Scientist: The target is a putative oxidoreductase from Pseudomonadota: MQNKENKAQALSAFSLAIQINLIGSFNVARVAAEKMALNAPDVNGERGVIINTASVAAYDGQMGQTAYAASKGGIVAMTLPMARDLASTGIRVNTIAPGIMGTPMLLAMPEKVQSALVENIQFPKRMGLPEEFAHLCLHITLNAYINGETIRLDGGIRMPSR

The starting minibinder is: GDDDDDDFVIVDGEVEIDEELLEVFKKVGKKKDGSRPLAIQQNKFNKKKGKMVPKVVVAKLPKDMSKEQIEKVAKKVAKALD

Structure prediction before any mutation:
Amino acid sequence: MQNKENKAQALSAFSLAIQINLIGSFNVARVAAEKMALNAPDVNGERGVIINTASVAAYDGQMGQTAYAASKGGIVAMTLPMARDLASTGIRVNTIAPGIMGTPMLLAMPEKVQSALVENIQFPKRMGLPEEFAHLCLHITLNAYINGETIRLDGGIRMPSR
Amino acid sequence: GDDDDDDFVIVDGEVEIDEELLEVFKKVGKKKDGSRPLAIQQNKFNKKKGKMVPKVVVAKLPKDMSKEQIEKVAKKVAKALD
Repeated sequence: MQNKENKAQALSAFSLAIQINLIGSFNVARVAAEKMALNAPDVNGERGVIINTASVAAYDGQMGQTAYAASKGGIVAMTLPMARDLASTGIRVNTIAPGIMGTPMLLAMPEKVQSALVENIQFPKRMGLPEEFAHLCLHITLNAYINGETIRLDGGIRMPSR
Repeated sequence: GDDDDDDFVIVDGEVEIDEELLEVFKKVGKKKDGSRPLAIQQNKFNKKKGKMVPKVVVAKLPKDMSKEQIEKVAKKVAKALD
């Protein structure tokens, strides 16, 4: 919202986060739905499944994350309405809200830095793996009754204010 | 049979404009009846552009998967999400 000199944050910085994260997610979903509508339905009438990526910051946003948290919160909020809009077409819409995932950058950091990052993770006491995110995507795909839901994938983290 | 891992397609792409997104869907193409269509939205840092850009992974997954196929497919999906 403001810097250490009590100056207002540039509105363009907020707008950029909304454009990339929220509008970008909506754009992917709308085109995916259009293409999936062309598929033949399965035995349940299903033509496809769309998975958005939010963040635990949608729920536990930290200081300095107002724009990011708003953009990811918007993804969470639009999940159920999109699922409702696309139900007659047989398209499921869900969202994964990851916690701290082990990117190459984070995994290359010193052990002390990595230990600090996982301090608030409950179990397992490590960063999440890309394969764990992928496994959840596969489960959502294979489990036709998951629809309109957001799933935190985060080891039980609740992010502190800082 | 022996080529069960050929029963699926996974394609990813950075998608700032609709044409890029449509190209990803074109590359996935039409696959076997009974496949499970999937689209996963993410963001990726584009080193050439110096910024985050929207990304999509589009797949047509097998209708049914053994435990071995699930692990193989999950690794390929994870790589595509990277």

All structures and changes in binding here are predictions, not measurements.

Is predicted binding worse or better with I40V in the binder's second strand and L61K in its third?

Colleague: Far worse, so the starting design remains the running best. Originally, binder Ile40 rests against target Ile51 and Cys137, and binder Leu61 against target Thr141. The variant cannot be placed reliably on the target. Lost hydrophobic packing is a plausible cause, but either edit could be responsible.

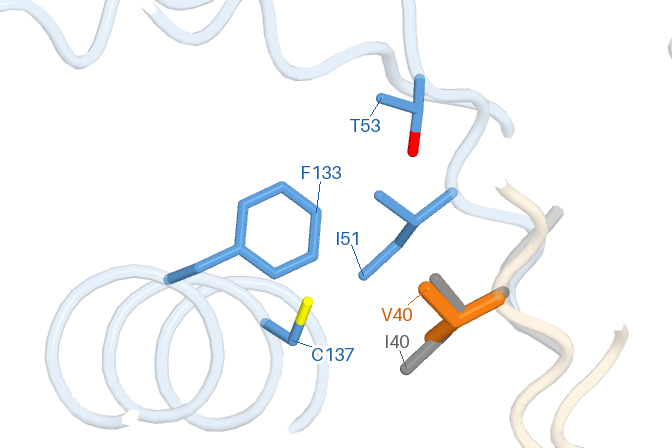
I40V is shown with the old side chain gray, the new one orange, and target Ile51, Thr53, Phe133 and Cys137 blue. Here and below, any dashes link polar atoms that lie close in one sampled model; the text goes by what most predictions agree on, which may be fewer bonds.

Scientist: Any predicted binding penalty from R36K in the second strand and E71D in the second helix?

Colleague: None, and no bonus either, so neither is kept. Binder Lys36 trades arginine's contact with target Leu142 for salt bridges to target Asp42 and Glu46, but sits near the target's positive Arg92. The shorter binder Asp71 loses the hydrogen bond to target His135. Gains and losses may cancel.

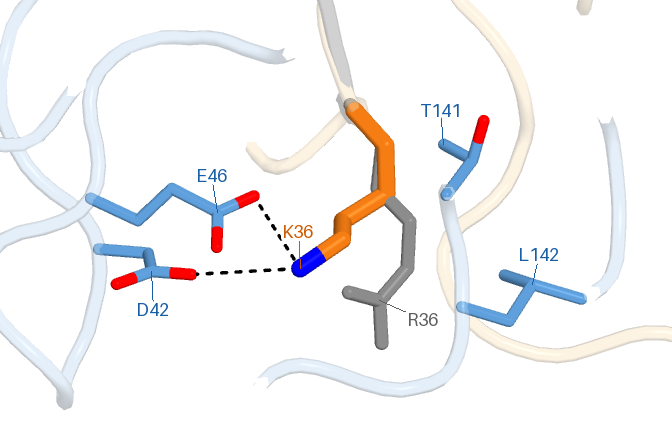
R36K is shown with target Asp42, Glu46, Thr141 and Leu142.

Scientist: Are A39L and Q42K, both in the second strand, neutral for predicted binding?

Colleague: No, they're beneficial, and this becomes the running best. Binder Leu39 keeps alanine's backbone hydrogen bonds to target Val49 and Ile51 while reaching target Val28 and Ala32. Binder Lys42 touches target Thr53, as glutamine did. The added hydrophobic packing probably outweighs some contacts lost elsewhere, though neither edit is tested alone.

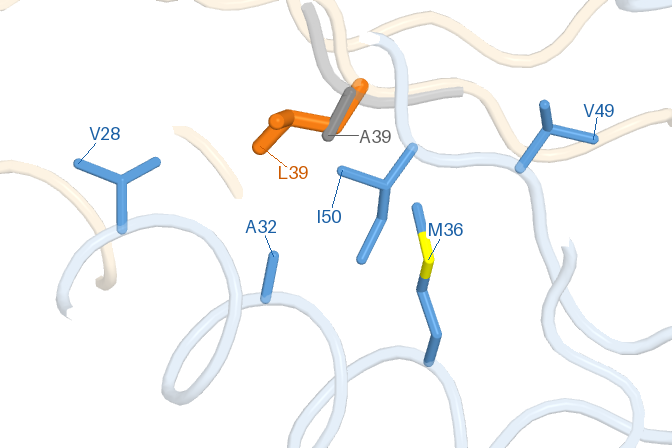
A39L is shown with target Val28, Ala32, Met36 and Val49.

Scientist: Is the variant with D18S and L22E, in the first helix, predicted to bind better, worse or the same as the running best?

Colleague: The same, so it is set aside. Binder Ser18 gives up aspartate's hydrogen bond to target Asn27 and salt bridge to target Arg30, while binder Glu22 still meets target Lys35. Those polar bonds may contribute little, or packing regained elsewhere may compensate.

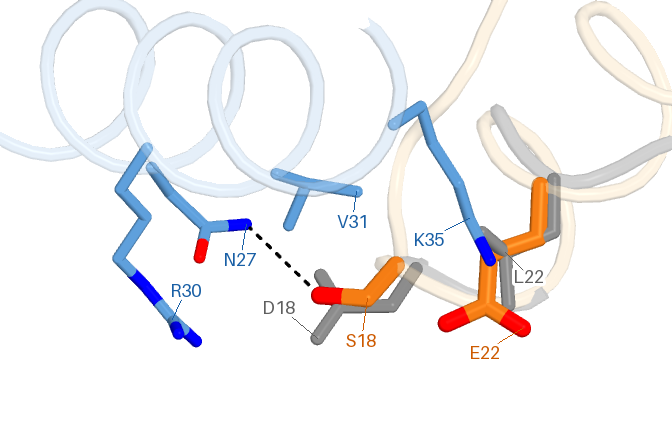
D18S and L22E are shown with target Asn27, Arg30, Val31 and Lys35.

Scientist: Is modelled binding worse or better with I40M and E71Q?

Colleague: Far worse, and both are dropped. Binder Met40 still lies against target Ile51 and Cys137, while binder Gln71 loses the hydrogen bond to target His135. E71D loses that bond without a net penalty, so I suspect flexible methionine suits this strand less than branched isoleucine. The contacts alone don't explain so large a fall.

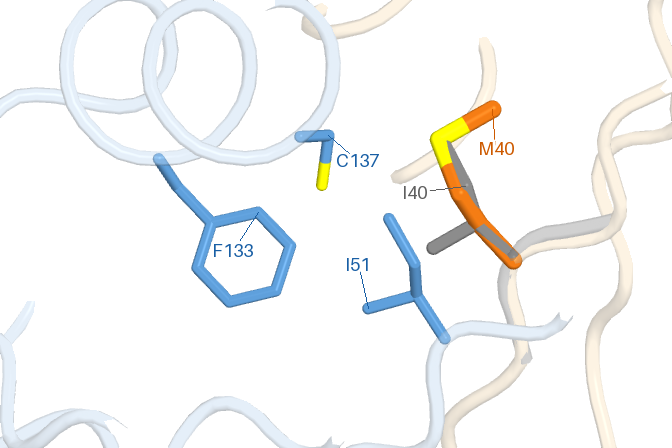
I40M is shown with target Ile51, Phe133 and Cys137.

Scientist: Any computed binding penalty from the loop edits K31P and S35Q?

Colleague: None; it's a bonus, and both join the running best. Binder Pro31 settles against target Asn39, where lysine had no lasting contact. Binder position 35 makes no steady contact either way. Proline may also stiffen the loop helpfully, but the two edits' effects can't be separated.

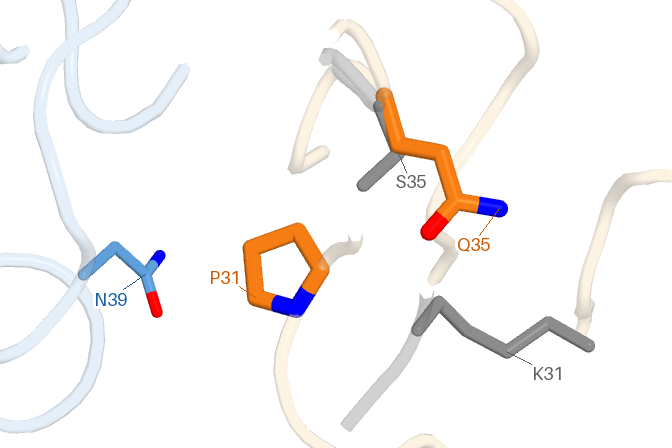
K31P and S35Q are shown with target Asn39.

Scientist: Are K63R, in a loop, and A78I, in the second helix, neutral as far as predicted binding goes?

Colleague: Yes, neutral, so neither is carried forward. Binder Arg63 gains a salt bridge to target Asp42. Binder Ile78 keeps alanine's contacts with target Pro130 and Glu131 and adds target Ala134. These extra contacts bring no evident advantage.

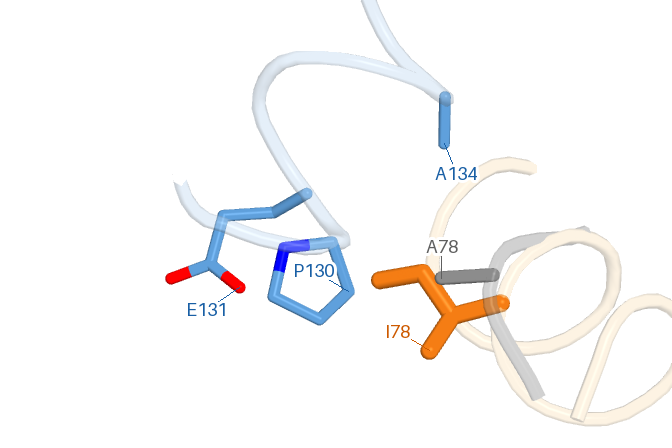
A78I is shown with target Pro130, Glu131 and Ala134.

Scientist: How does predicted binding compare with the running best after L22Y in the first helix and M52L in the third strand?

Colleague: About the same, and the running best stands. Binder Tyr22 lies along target Val31 and Lys35 just as leucine does, so the ring seems to add little. Binder Leu52 sits more closely against target Ile20 than methionine does, without a net gain.

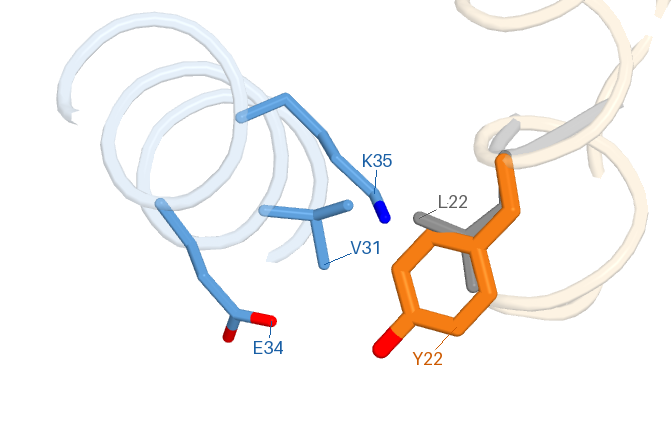
L22Y is shown with target Val31, Glu34 and Lys35.

Scientist: Is binding expected to be worse or better with R36P and K63R?

Colleague: Worse, so both are discarded. Binder Pro36 leaves target Thr141 and Leu142 for target Asp42, Glu46 and Arg47, and nearby binder Leu39 loses target Ala32. Binder Arg63 again pairs with target Asp42. Since K63R also appears in a neutral variant, proline is the likelier cause, perhaps by distorting the strand.

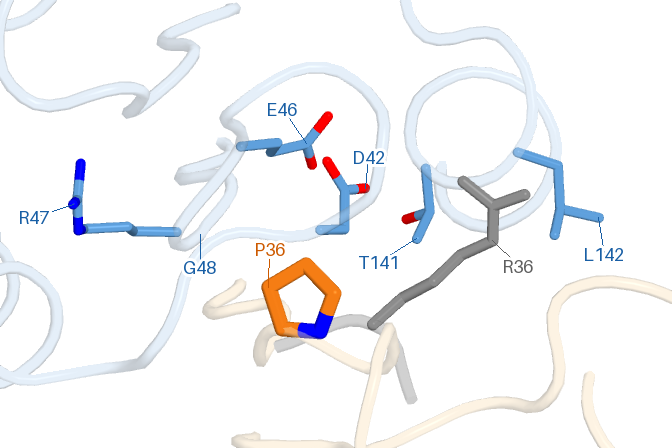
R36P is shown with target Asp42, Glu46, Arg47, Thr141 and Leu142.

Scientist: Any predicted binding penalty from K75E and A78V in the second helix?

Colleague: None, but no bonus, so neither stays. Binder Lys75 only grazes target Glu131, and glutamate there has no stable partner. Binder Val78 meets target Pro130 and Glu131 as alanine does, leaving this patch much the same.

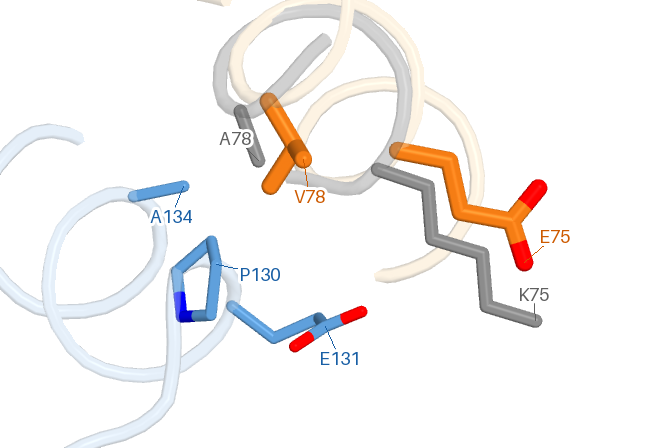
A78V and K75E are shown with target Pro130, Glu131 and Ala134.

Scientist: Is L38W, in the second strand, together with A78W neutral for modelled binding?

Colleague: No, it's strongly detrimental, and the variant is dropped. Binder Trp38 keeps target Val49 but exchanges target Ile51 for Thr141, while binder Leu39 loses target Ala32. Binder Trp78 still touches target Pro130 and Glu131. The bulky rings may disturb the fit at either site or both.

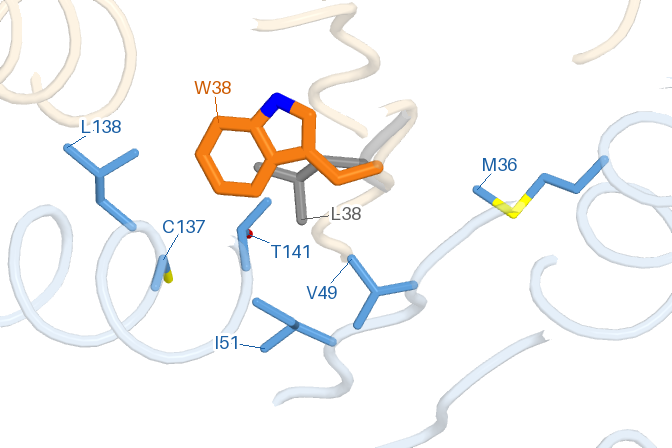
L38W is shown with target Val49, Ile51, Cys137 and Thr141.

Scientist: With Q41V in the second strand and V73I in the second helix, is predicted binding better, worse or the same?

Colleague: The same, so the running best holds. Binder Val41 loses glutamine's hydrogen bonds to target Ser25 and Asn52, but keeps the backbone bonds to target Ile51 and Thr53. That suggests backbone pairing matters more here than the side-chain amide. Binder Ile73 simply takes over valine's contact with target Leu138.

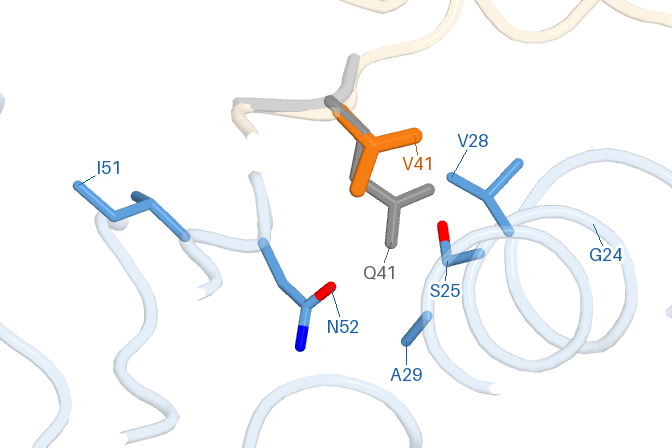
Q41V is shown with target Ser25, Val28, Ile51 and Asn52.

Scientist: Is computed binding worse or better with P54V in the third strand and M65I in a loop?

Colleague: Neither; it's essentially unchanged, and they aren't kept. Binder Val54 nestles against target Gly24 and Val28, whereas proline only brushes the latter. Binder Ile65 preserves methionine's hydrophobic contact with target Leu142. The contacts don't reveal why the added packing fails to help.

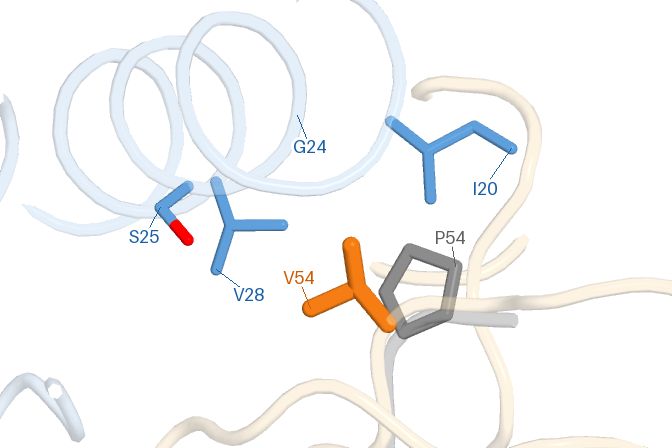
P54V is shown with target Ile20, Gly24, Ser25 and Val28.

Scientist: Any expected binding penalty from R36Y and Q41H in the second strand?

Colleague: Yes, a penalty, so both go. Binder Tyr36 retains arginine's contacts with target Thr141 and Leu142. Binder His41 keeps the backbone pairing but loses the hydrogen bonds to target Ser25 and Asn52. Q41V loses those too without a net cost, so an awkward fit of either ring seems more likely.

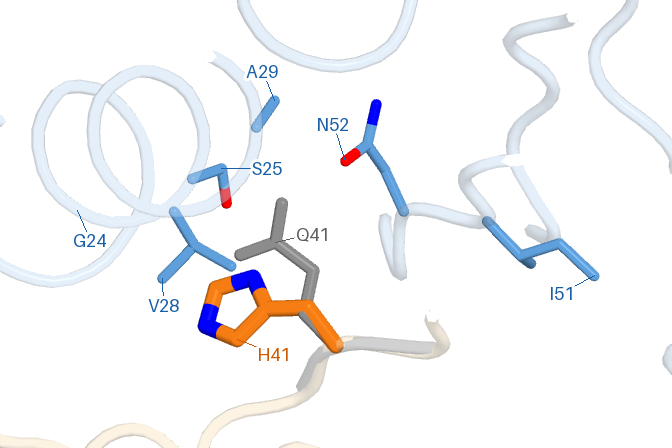
Q41H is shown with target Ser25, Val28, Ile51 and Asn52.

Scientist: Are L21F in the first helix and A78G in the second neutral for predicted binding?

Colleague: No, they're detrimental, and neither is retained. Binder Phe21 covers target Val28 and Val31 like leucine, but binder Asp18 and Leu22 lose touch with that Val31. Binder Gly78 gives up most of alanine's packing on target Pro130 and Glu131. The ring may displace its neighbours, or glycine may loosen its helix.

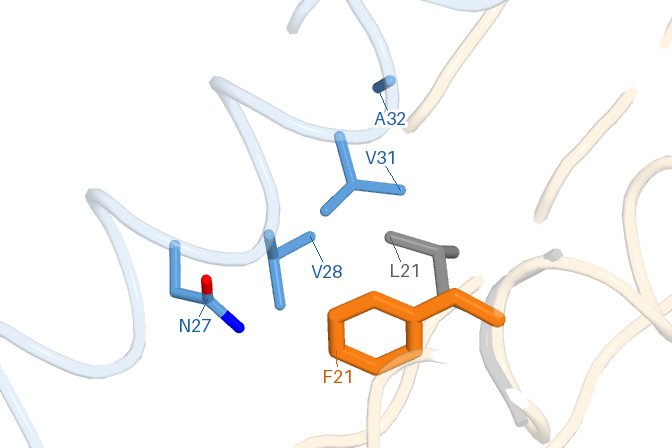
L21F is shown with target Asn27, Val28, Val31 and Ala32.

Scientist: Is the L61I and M65V variant predicted to bind better, worse or the same as the running best?

Colleague: The same, so it isn't adopted. Binder Ile61 presses against target Leu138 and Thr141, which leucine only skims in the running best, while the shorter binder Val65 scarcely reaches target Leu142. One hydrophobic gain may offset the other's loss.

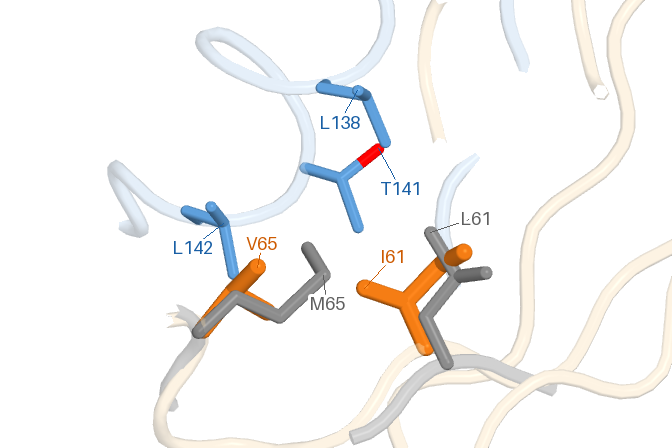
L61I and M65V are shown with target Leu138, Thr141 and Leu142.

Scientist: Which design is best overall?

Colleague: The one carrying K31P, S35Q, A39L and Q42K, predicted to bind far better than the start: GDDDDDDFVIVDGEVEIDEELLEVFKKVGKPKDGQRPLLIQKNKFNKKKGKMVPKVVVAKLPKDMSKEQIEKVAKKVAKALD

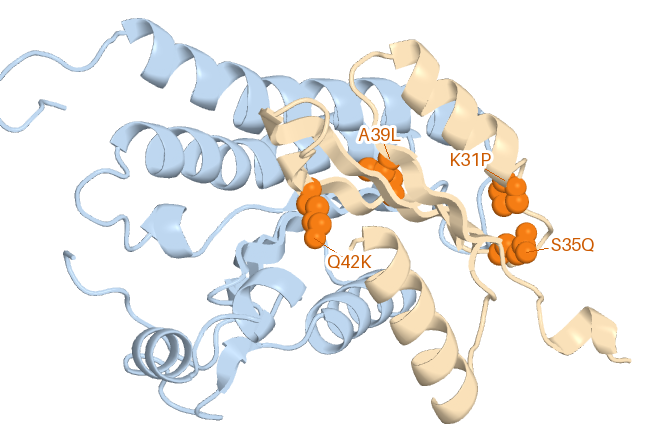
The final complex shows the target in pale blue, the binder in pale orange, and side chains changed from the start as orange spheres.

Scientist: What does this target want from a binder?

Colleague: The predictions favor a strand whose backbone pairs with target Val49, Ile51 and Thr53, carrying hydrophobic binder Leu38, Leu39 and Ile40. Around it, binder Leu21 and Phe25 cover the target helix from Val28 to Lys35, and the binder's second helix lays nonpolar side chains along target Pro130 to Leu138. Binder Pro31 and Gln35 are favored as a pair.

The binder tolerates arginine or lysine at 36, glutamine or valine at 41, and alanine, valine or isoleucine at 78. Paired edits leave individual blame uncertain, but the predictions argue against replacing binder Ile40, and against phenylalanine at 21, proline or tyrosine at 36, tryptophan at 38, histidine at 41, lysine at 61, and glycine or tryptophan at 78.